# Mutations at the interface between a minibinder and a DUF1904 protein

The target was a DUF1904 domain-containing protein from Gammaproteobacteria. Its site was mostly helical, combining hydrophobic side chains with many aspartates and glutamates.

Target sequence: MPHIRVRGLPLDELESIADILIESLSEITDTPNSHFTLEYQAVTYLVAGGASPSYPFFEILWFDRGDQVKAKVALFIEDLVRSLVDSGQDIAVLFHDLNGNDYYENGEHF

Starting minibinder, 70 residues: NAELSRERFERQSAHFIELVKRYPDVFAKFQGLSEAQLVEVFRQYVERQFRRARESGLSEEARAEARRQQ

Backbone model:
Amino acid sequence: MPHIRVRGLPLDELESIADILIESLSEITDTPNSHFTLEYQAVTYLVAGGASPSYPFFEILWFDRGDQVKAKVALFIEDLVRSLVDSGQDIAVLFHDLNGNDYYENGEHF
Amino acid sequence: NAELSRERFERQSAHFIELVKRYPDVFAKFQGLSEAQLVEVFRQYVERQFRRARESGLSEEARAEARRQQ
């Protein structure tokens, strides 16, 4: 079940692409739409001597589907999000491959 | 309120059309639609999200806090 966490992207920008993001990743990963969660994280970046500009940072918590699927997801997110940000701004996509023994839902693990 | 400006909407819908062309396997159900039809598809995506947020009762305080980072 993919859980998607997003920070460094304005809430209204994420809302405008939310359905496109989930429906496209559902197709790429061969996973039903209803298995996805998408969350917005309001964060403040802290740096010495001042705040650094935030940048879109996507975290995908999932059960691994192999490197080809990871690459397609990461490149699709890059293409989808690049139009919402400055051409020189970083866009990050990070995968967390879950172990089913570490994922409890309703008191039971996968 | 999460409505898009006219200029922003036009830019983003044009980008959606380019994505549909670039990823024909991801957007198989949209192949063959005209650009005007694809703009309408994009509009429906945007309106659906705003409708869901309004119907779910998301607090204005939470949305206002998130907007401070923009």

All structures and outcomes were computed rather than measured, with each effect judged by comparing predicted interfaces. Each mutant was made from the current lead, the best design up to that point, and compared with it. All mutations were in the binder.

## Helix 1 and the contacts around it

The first mutant combined Arg22Pro and Ala66Pro. Arg22 had formed a salt bridge with target Asp79, and the Ala66 backbone a hydrogen bond with target Tyr40. Predicted binding was much weaker, with no reliable placement of the binder. Both positions lay in helices, which proline probably disrupted.

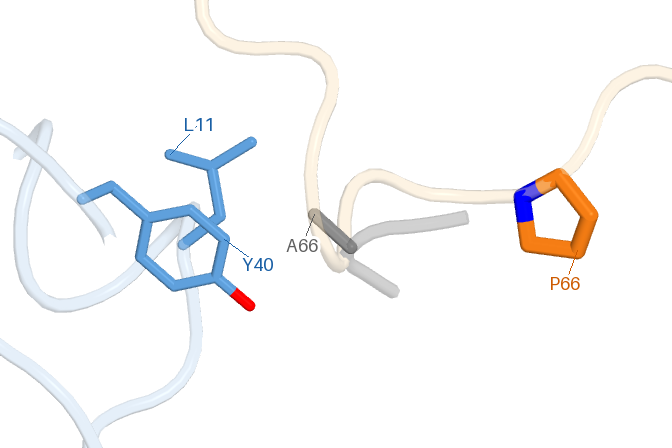
Ala66Pro, overlaid on the earlier pose near target Leu11 and Tyr40, with the old side chain gray, the new one orange and target residues blue. These views use one predicted model apiece and draw its polar contacts as dashes; some don't hold up in repeat predictions, and the text doesn't count them.

Arg8Ile and Phe16Tyr changed helix 1, where Arg8 had made salt bridges with target Asp12 and Glu13, and Phe16 had rested against target Ile20. Computed binding went down. Ile8 made no stable contact, while Tyr16 still met Ile20 but binder Phe27 no longer did. The added hydroxyl may have disturbed this hydrophobic cluster.

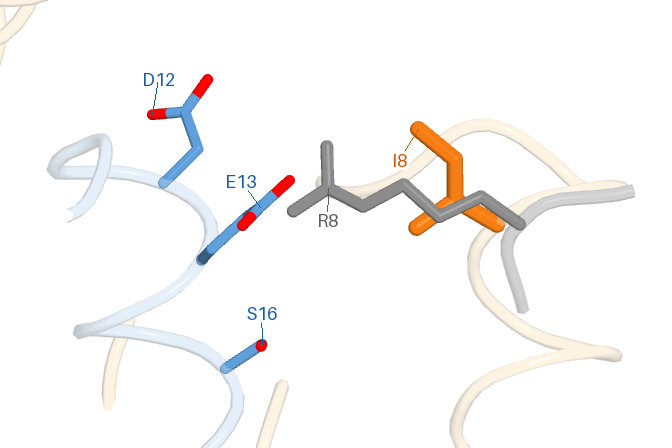
Arg8Ile beside target Asp12, Glu13 and Ser16.

Arg8Glu reversed the charge of the same arginine, while Tyr45Glu replaced a helix 2 ring lying across target Asp19, Ile20 and Glu23. This mutant was expected to be a far weaker binder, and its pose was uncertain. The acidic surface plausibly repelled the new carboxylates.

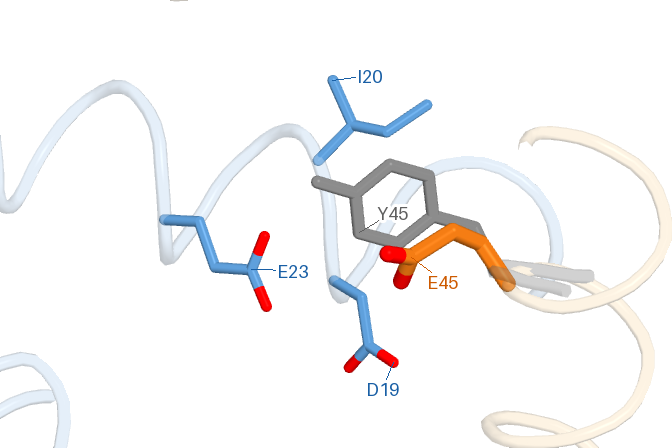
Tyr45Glu with target Asp19, Ile20 and Glu23.

His15Ile was paired with Phe42Tyr. His15 had touched target Ser83 and hydrogen-bonded to the backbone of target Asp79, while Phe42, in helix 2, had contacted target Ile20. Computed binding fell sharply, leaving no dependable pose. Losing the hydrogen bond or burying a hydroxyl could have been responsible.

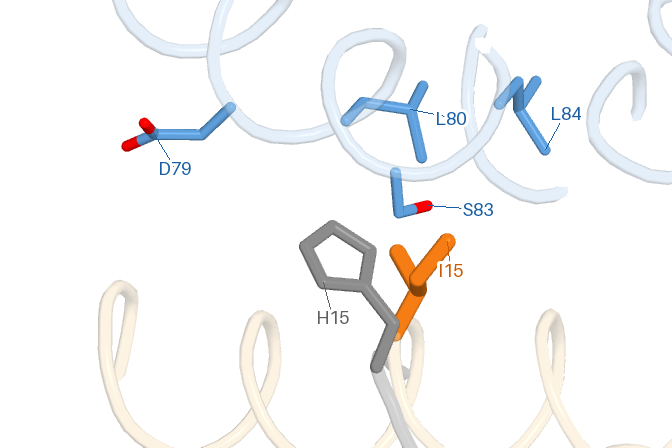
His15Ile, overlaid on the earlier pose near target Asp79, Leu80, Ser83 and Leu84.

Leu4Asn altered a position without steady target contact, and Phe27Tyr a loop residue nestled against target Ile20 and Phe76. Predicted binding was far weaker. No convincing complex emerged, perhaps because a hydroxyl was poorly suited to those nonpolar neighbors.

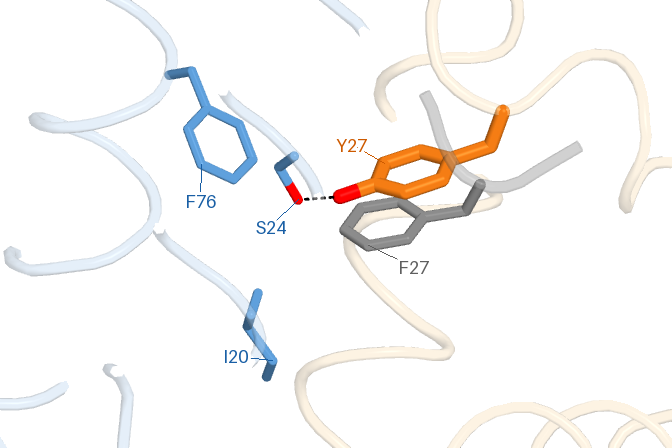
Phe27Tyr near target Ile20, Ser24 and Phe76.

Arg8Ser shortened the side chain that reached target Asp12 and Glu13, while Ser13Ala changed a helix 1 residue with no regular partner. Computed binding was essentially unchanged, and neither mutation was kept. Neither new residue engaged the target; binder Phe50 gained contact with target Asp12, and binder Gln70 lost target Pro10. The Arg8 salt bridges appeared dispensable.

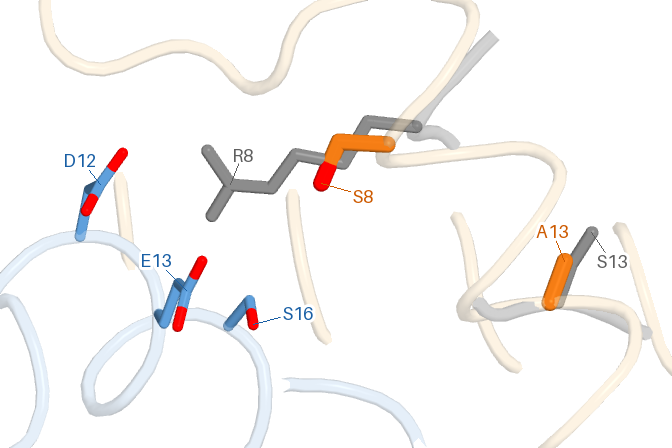
Arg8Ser and Ser13Ala with target Asp12, Glu13 and Ser16.

Glu7Arg and Gln12Arg both lay in helix 1. Glu7 had made no lasting contact, whereas Gln12 had hydrogen-bonded to target Glu13 and leaned on target Leu84. Predicted binding was stronger, and this mutant became the current lead. Arg12 kept the Leu84 contact and hydrogen-bonded to target Ser16, while Arg7 found no partner. Either mutation may also have helped by adding positive charge near an acidic site.

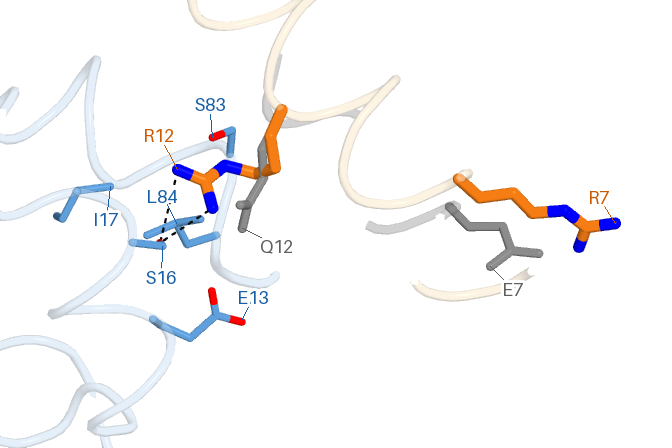
Gln12Arg and Glu7Arg with target Glu13, Ser16 and Leu84.

The next mutant carried Arg12Phe, Arg22Thr and Gln70Met. Arg12 had engaged target Ser16 and Leu84, and Arg22 target Asp79; the terminal Gln70 had no steady partner in this lead. Computed binding dropped steeply. Phe12 retained Leu84 without the hydrogen bond, Thr22 only grazed Asp79, and Met70 stayed free. Removing the arginines probably cost both specific bonds and general electrostatic attraction.

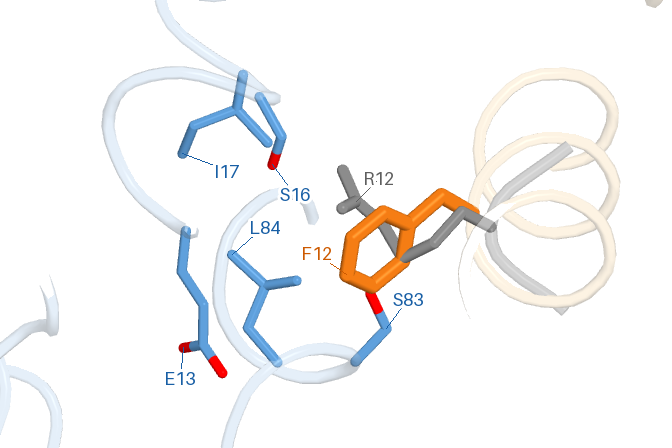
Arg12Phe near target Glu13, Ser16 and Leu84.

## Helix 2 and its neighbors

Gln49Gly removed a helix 2 side chain that had touched target Glu15 and Ser16 and hydrogen-bonded to the latter's backbone. It came with Ala64Arg, at a noncontacting position in helix 3. Computed binding went up, and both mutations were carried forward. Gly49 made only marginal contact and Arg64 none that persisted, but binder Phe50 now reached Glu15 and binder Arg12 formed a salt bridge with target Glu13. Glycine may have let the helix settle more closely, although the added charge could also have contributed.

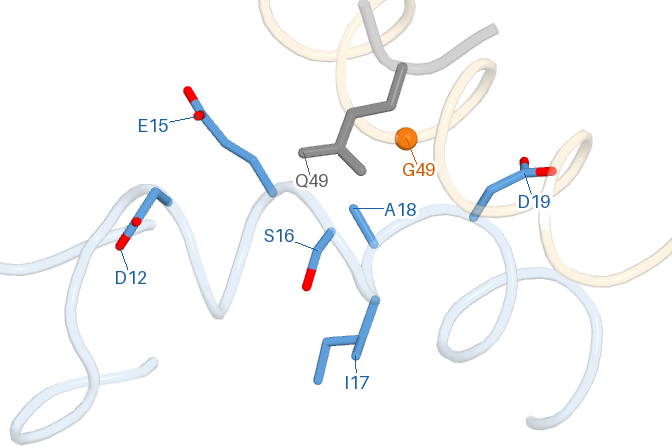
Gln49Gly opposite target Glu15, Ser16, Ala18 and Asp19.

Arg8Ser, Arg12Asn and Phe50Pro followed. Arg8 had only brushed target Glu13, Arg12 had engaged target Glu13 and Leu84, and Phe50 had covered target Glu15 and Ser16. The result was expected to be a much weaker binder. The pose shifted, and the new residues made faint contact at most. Since Arg8Ser had been tolerated earlier, the shorter Asn12 and the proline within helix 2 were likelier causes.

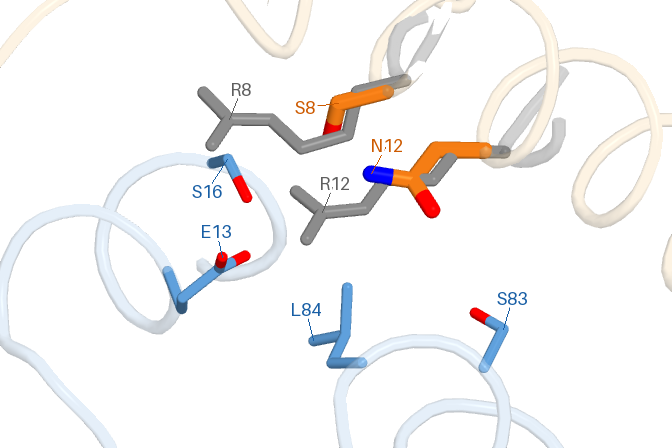
Arg12Asn and Arg8Ser with target Glu13, Ser16, Ser83 and Leu84.

Arg8Val replaced the same lightly engaged arginine, and Arg48Phe a helix 2 residue salt-bridged to target Asp19. Predicted binding weakened greatly. Val8 had no stable partner and Phe48 scarcely reached Asp19, suggesting that the lost charge pair at position 48 mattered most.

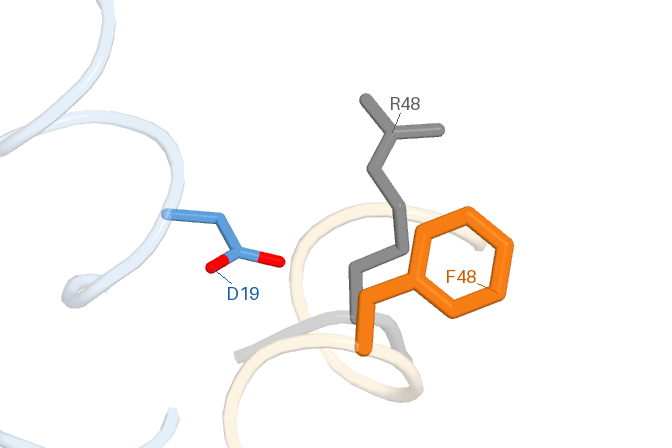
Arg48Phe beside target Asp19.

Ala2Pro, Tyr23His and Tyr45Arg were introduced together. Ala2 had lacked steady contact, the loop residue Tyr23 had met target Phe76 and Asp79, and Tyr45 had spanned target Asp19, Ile20 and Glu23. Predicted binding was stronger, making this the current lead. Pro2 stayed off the target, and His23 preserved the Phe76 contact and a hydrogen bond to Asp79. Arg45 formed a salt bridge with Asp19 while still lying against Ile20, and binder Arg52 gained contact with target Ile22. Arginine's nonpolar stem and charged tip plausibly suited this mixed surface, though its effect was not isolated.

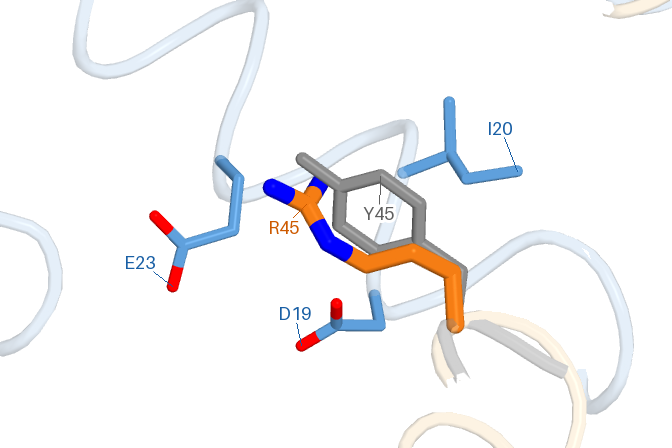
Tyr45Arg with target Asp19, Ile20 and Glu23.

## The connecting loop and the helical faces

Leu19Ile, Asp25Tyr and Gly49His affected helix 1, the loop and helix 2, respectively. Leu19 had sat against target Phe76, Asp79 and Leu80, Asp25 had paired with target Lys72, and Gly49 had skimmed target Glu15, Ala18 and Asp19. Computed binding went far down, and the binder could not be placed reliably. Altered branching at 19, the lost salt bridge at 25 and crowding at 49 were all possible causes.

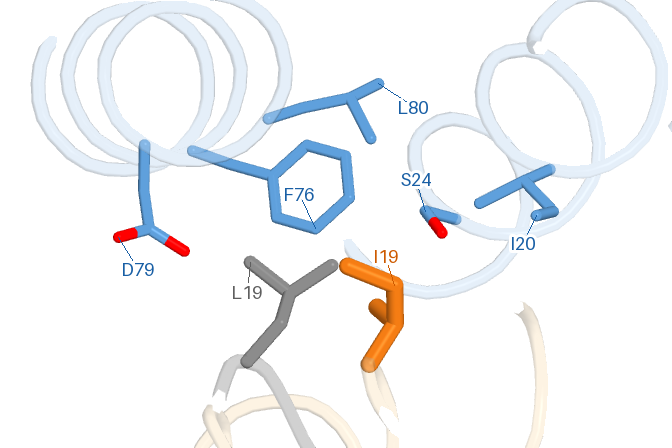
Leu19Ile among target Ile20, Phe76, Asp79 and Leu80.

Phe50Tyr modified the ring lying on target Asp12, Glu15 and Ser16. Gln70Glu changed the terminal residue, which by then touched target Pro10 and hydrogen-bonded to Asp12. Predicted binding stayed about level, and the current lead was retained. Tyr50 kept the ring's contacts and added a hydrogen bond to Asp12, whereas Glu70 disengaged. The effects may have cancelled, or both may have been small.

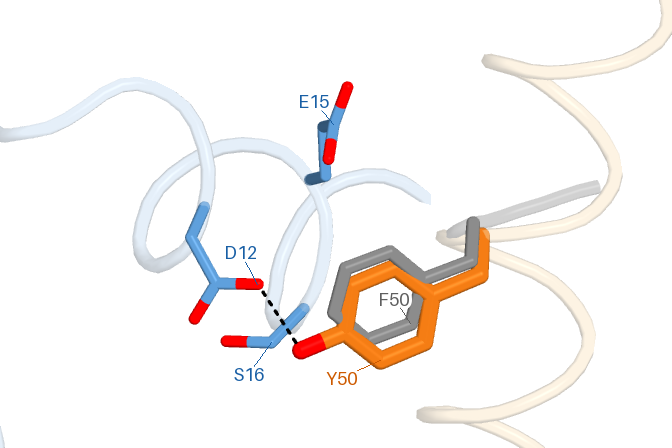
Phe50Tyr against target Asp12, Glu15 and Ser16.

Another mutant combined Phe27Ile, Gly49Lys and Arg52Asn. Phe27 had contacted target Phe76, and Gly49 had hardly touched the target. Arg52 had formed salt bridges with target Asp19 and Glu23, besides reaching target Ile22 and Asn33. Predicted binding was much weaker, with no trustworthy pose. Asparagine probably lacked the reach and charge for that network, although losing the ring at 27 or adding bulk at 49 could also have hurt.

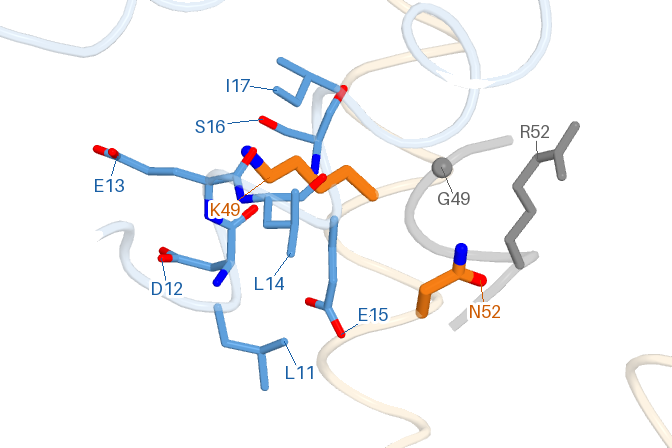
Arg52Asn and Gly49Lys, overlaid on the earlier pose near target residues Leu11 through Ile17.

His15Ile was tried again, now with the reversion Arg45Tyr. His15 had engaged target Ser83 and the Asp79 backbone, and Arg45 target Asp19 and Ile20. Computed binding fell heavily. Ile15 kept only Ser83, while Tyr45 lay across target Asp19, Ile20 and Glu23 without a salt bridge. Packing alone apparently did not replace the lost polar interactions.

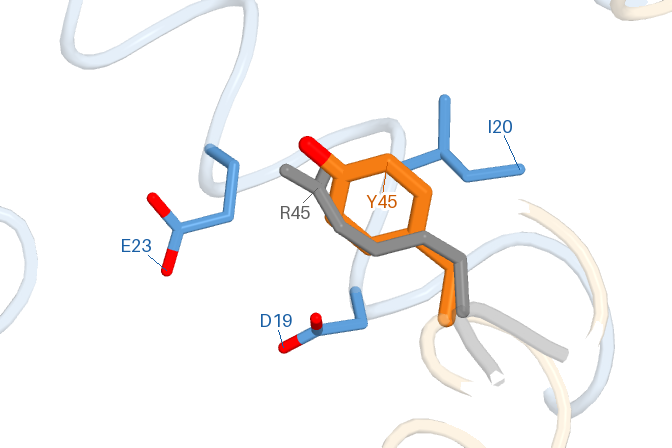
Arg45Tyr beside target Asp19, Ile20 and Glu23.

Leu19Tyr, Arg48Lys and Arg63Asp involved all three helices. Leu19 had contacted target Phe76, Asp79 and Leu80; salt bridges had linked Arg48 to target Asp19 and Glu23, and Arg63 to target Glu15. This design was expected to be a far weaker binder, and its position on the target was unresolved. An oversized ring at 19 or repulsion at 63 could have explained this, and even the charge-preserving Lys48 may have contributed.

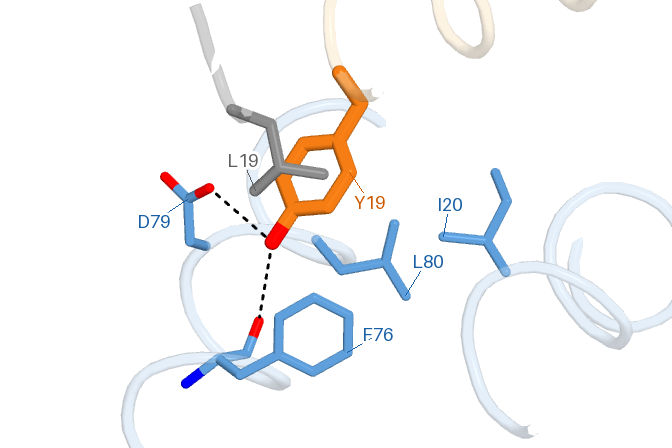
Leu19Tyr near target Ile20, Phe76, Asp79 and Leu80.

Arg12Leu, Arg45Tyr and Phe50Arg were also combined. Arg12 had met target Ser16 and Leu84, Arg45 target Asp19 and Ile20, and Phe50 target Asp12, Glu15 and Ser16. Computed binding went down sharply. Leu12 kept only Leu84, Tyr45 traded the salt bridge for a hydrogen bond to target Glu23, and Arg50 merely brushed Glu15. Binder Arg52 also lost much of its network. These scattered losses probably added up, and moving positive charge to position 50 did not compensate.

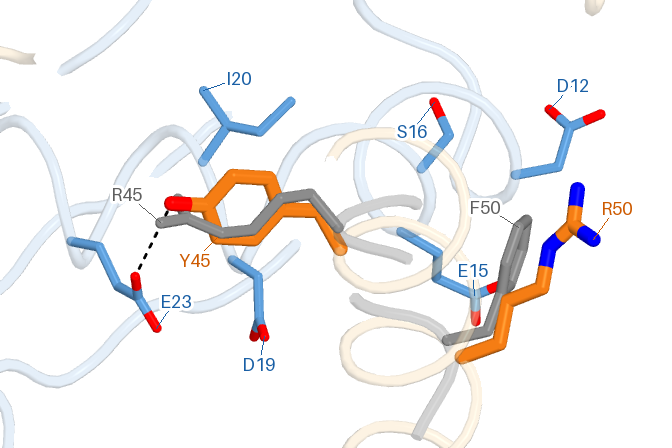
Arg45Tyr and Phe50Arg with target Asp12, Glu15, Ser16, Asp19, Ile20 and Glu23.

## The interface as a whole

The best design carried Ala2Pro, Glu7Arg, Gln12Arg, Tyr23His, Tyr45Arg, Gln49Gly and Ala64Arg. Its predicted binding was far stronger than that of the starting design, and its interface was modelled with confidence.

Final sequence: NPELSRRRFERRSAHFIELVKRHPDVFAKFQGLSEAQLVEVFRQRVERGFRRARESGLSEEARREARRQQ

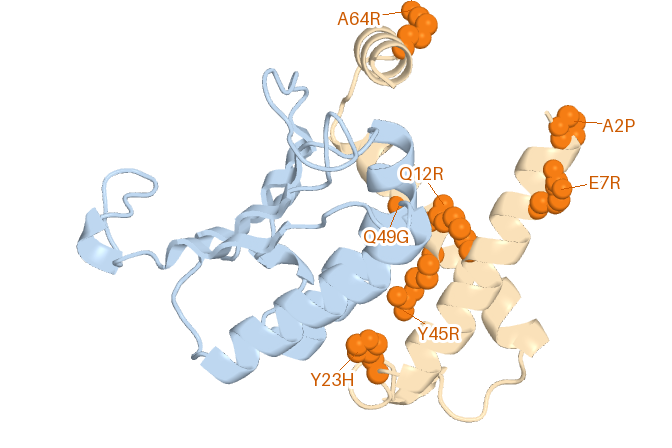
The final complex, with the target pale blue, the binder pale orange and side chains that differ from the start as orange spheres.

Because mutations always came in groups, preferences at single positions remained inferences. The predictions favored arginines at binder positions 45, 48 and 52, facing the acidic patch of target Asp19 and Glu23. They also favored a long, polar side chain at 12 that could hydrogen-bond while resting on target Leu84. The best design retained salt bridges from Arg22, Asp25 and Arg63 to target Asp79, Lys72 and Glu15, respectively, whereas Arg8 seemed optional.

Around target Ile20, Phe76 and Leu80, the predictions favored keeping the binder's nonpolar Phe16, Leu19, Phe27 and Phe42, with hydrogen-bond donors at 15 and 23 toward target Asp79. Helix 2 fared best with glycine at 49 beside an aromatic ring at 50. The predictions argued against prolines within the contacting helices, carboxylates facing the acidic surface, bulky residues at 49, and added hydroxyls in the hydrophobic cluster.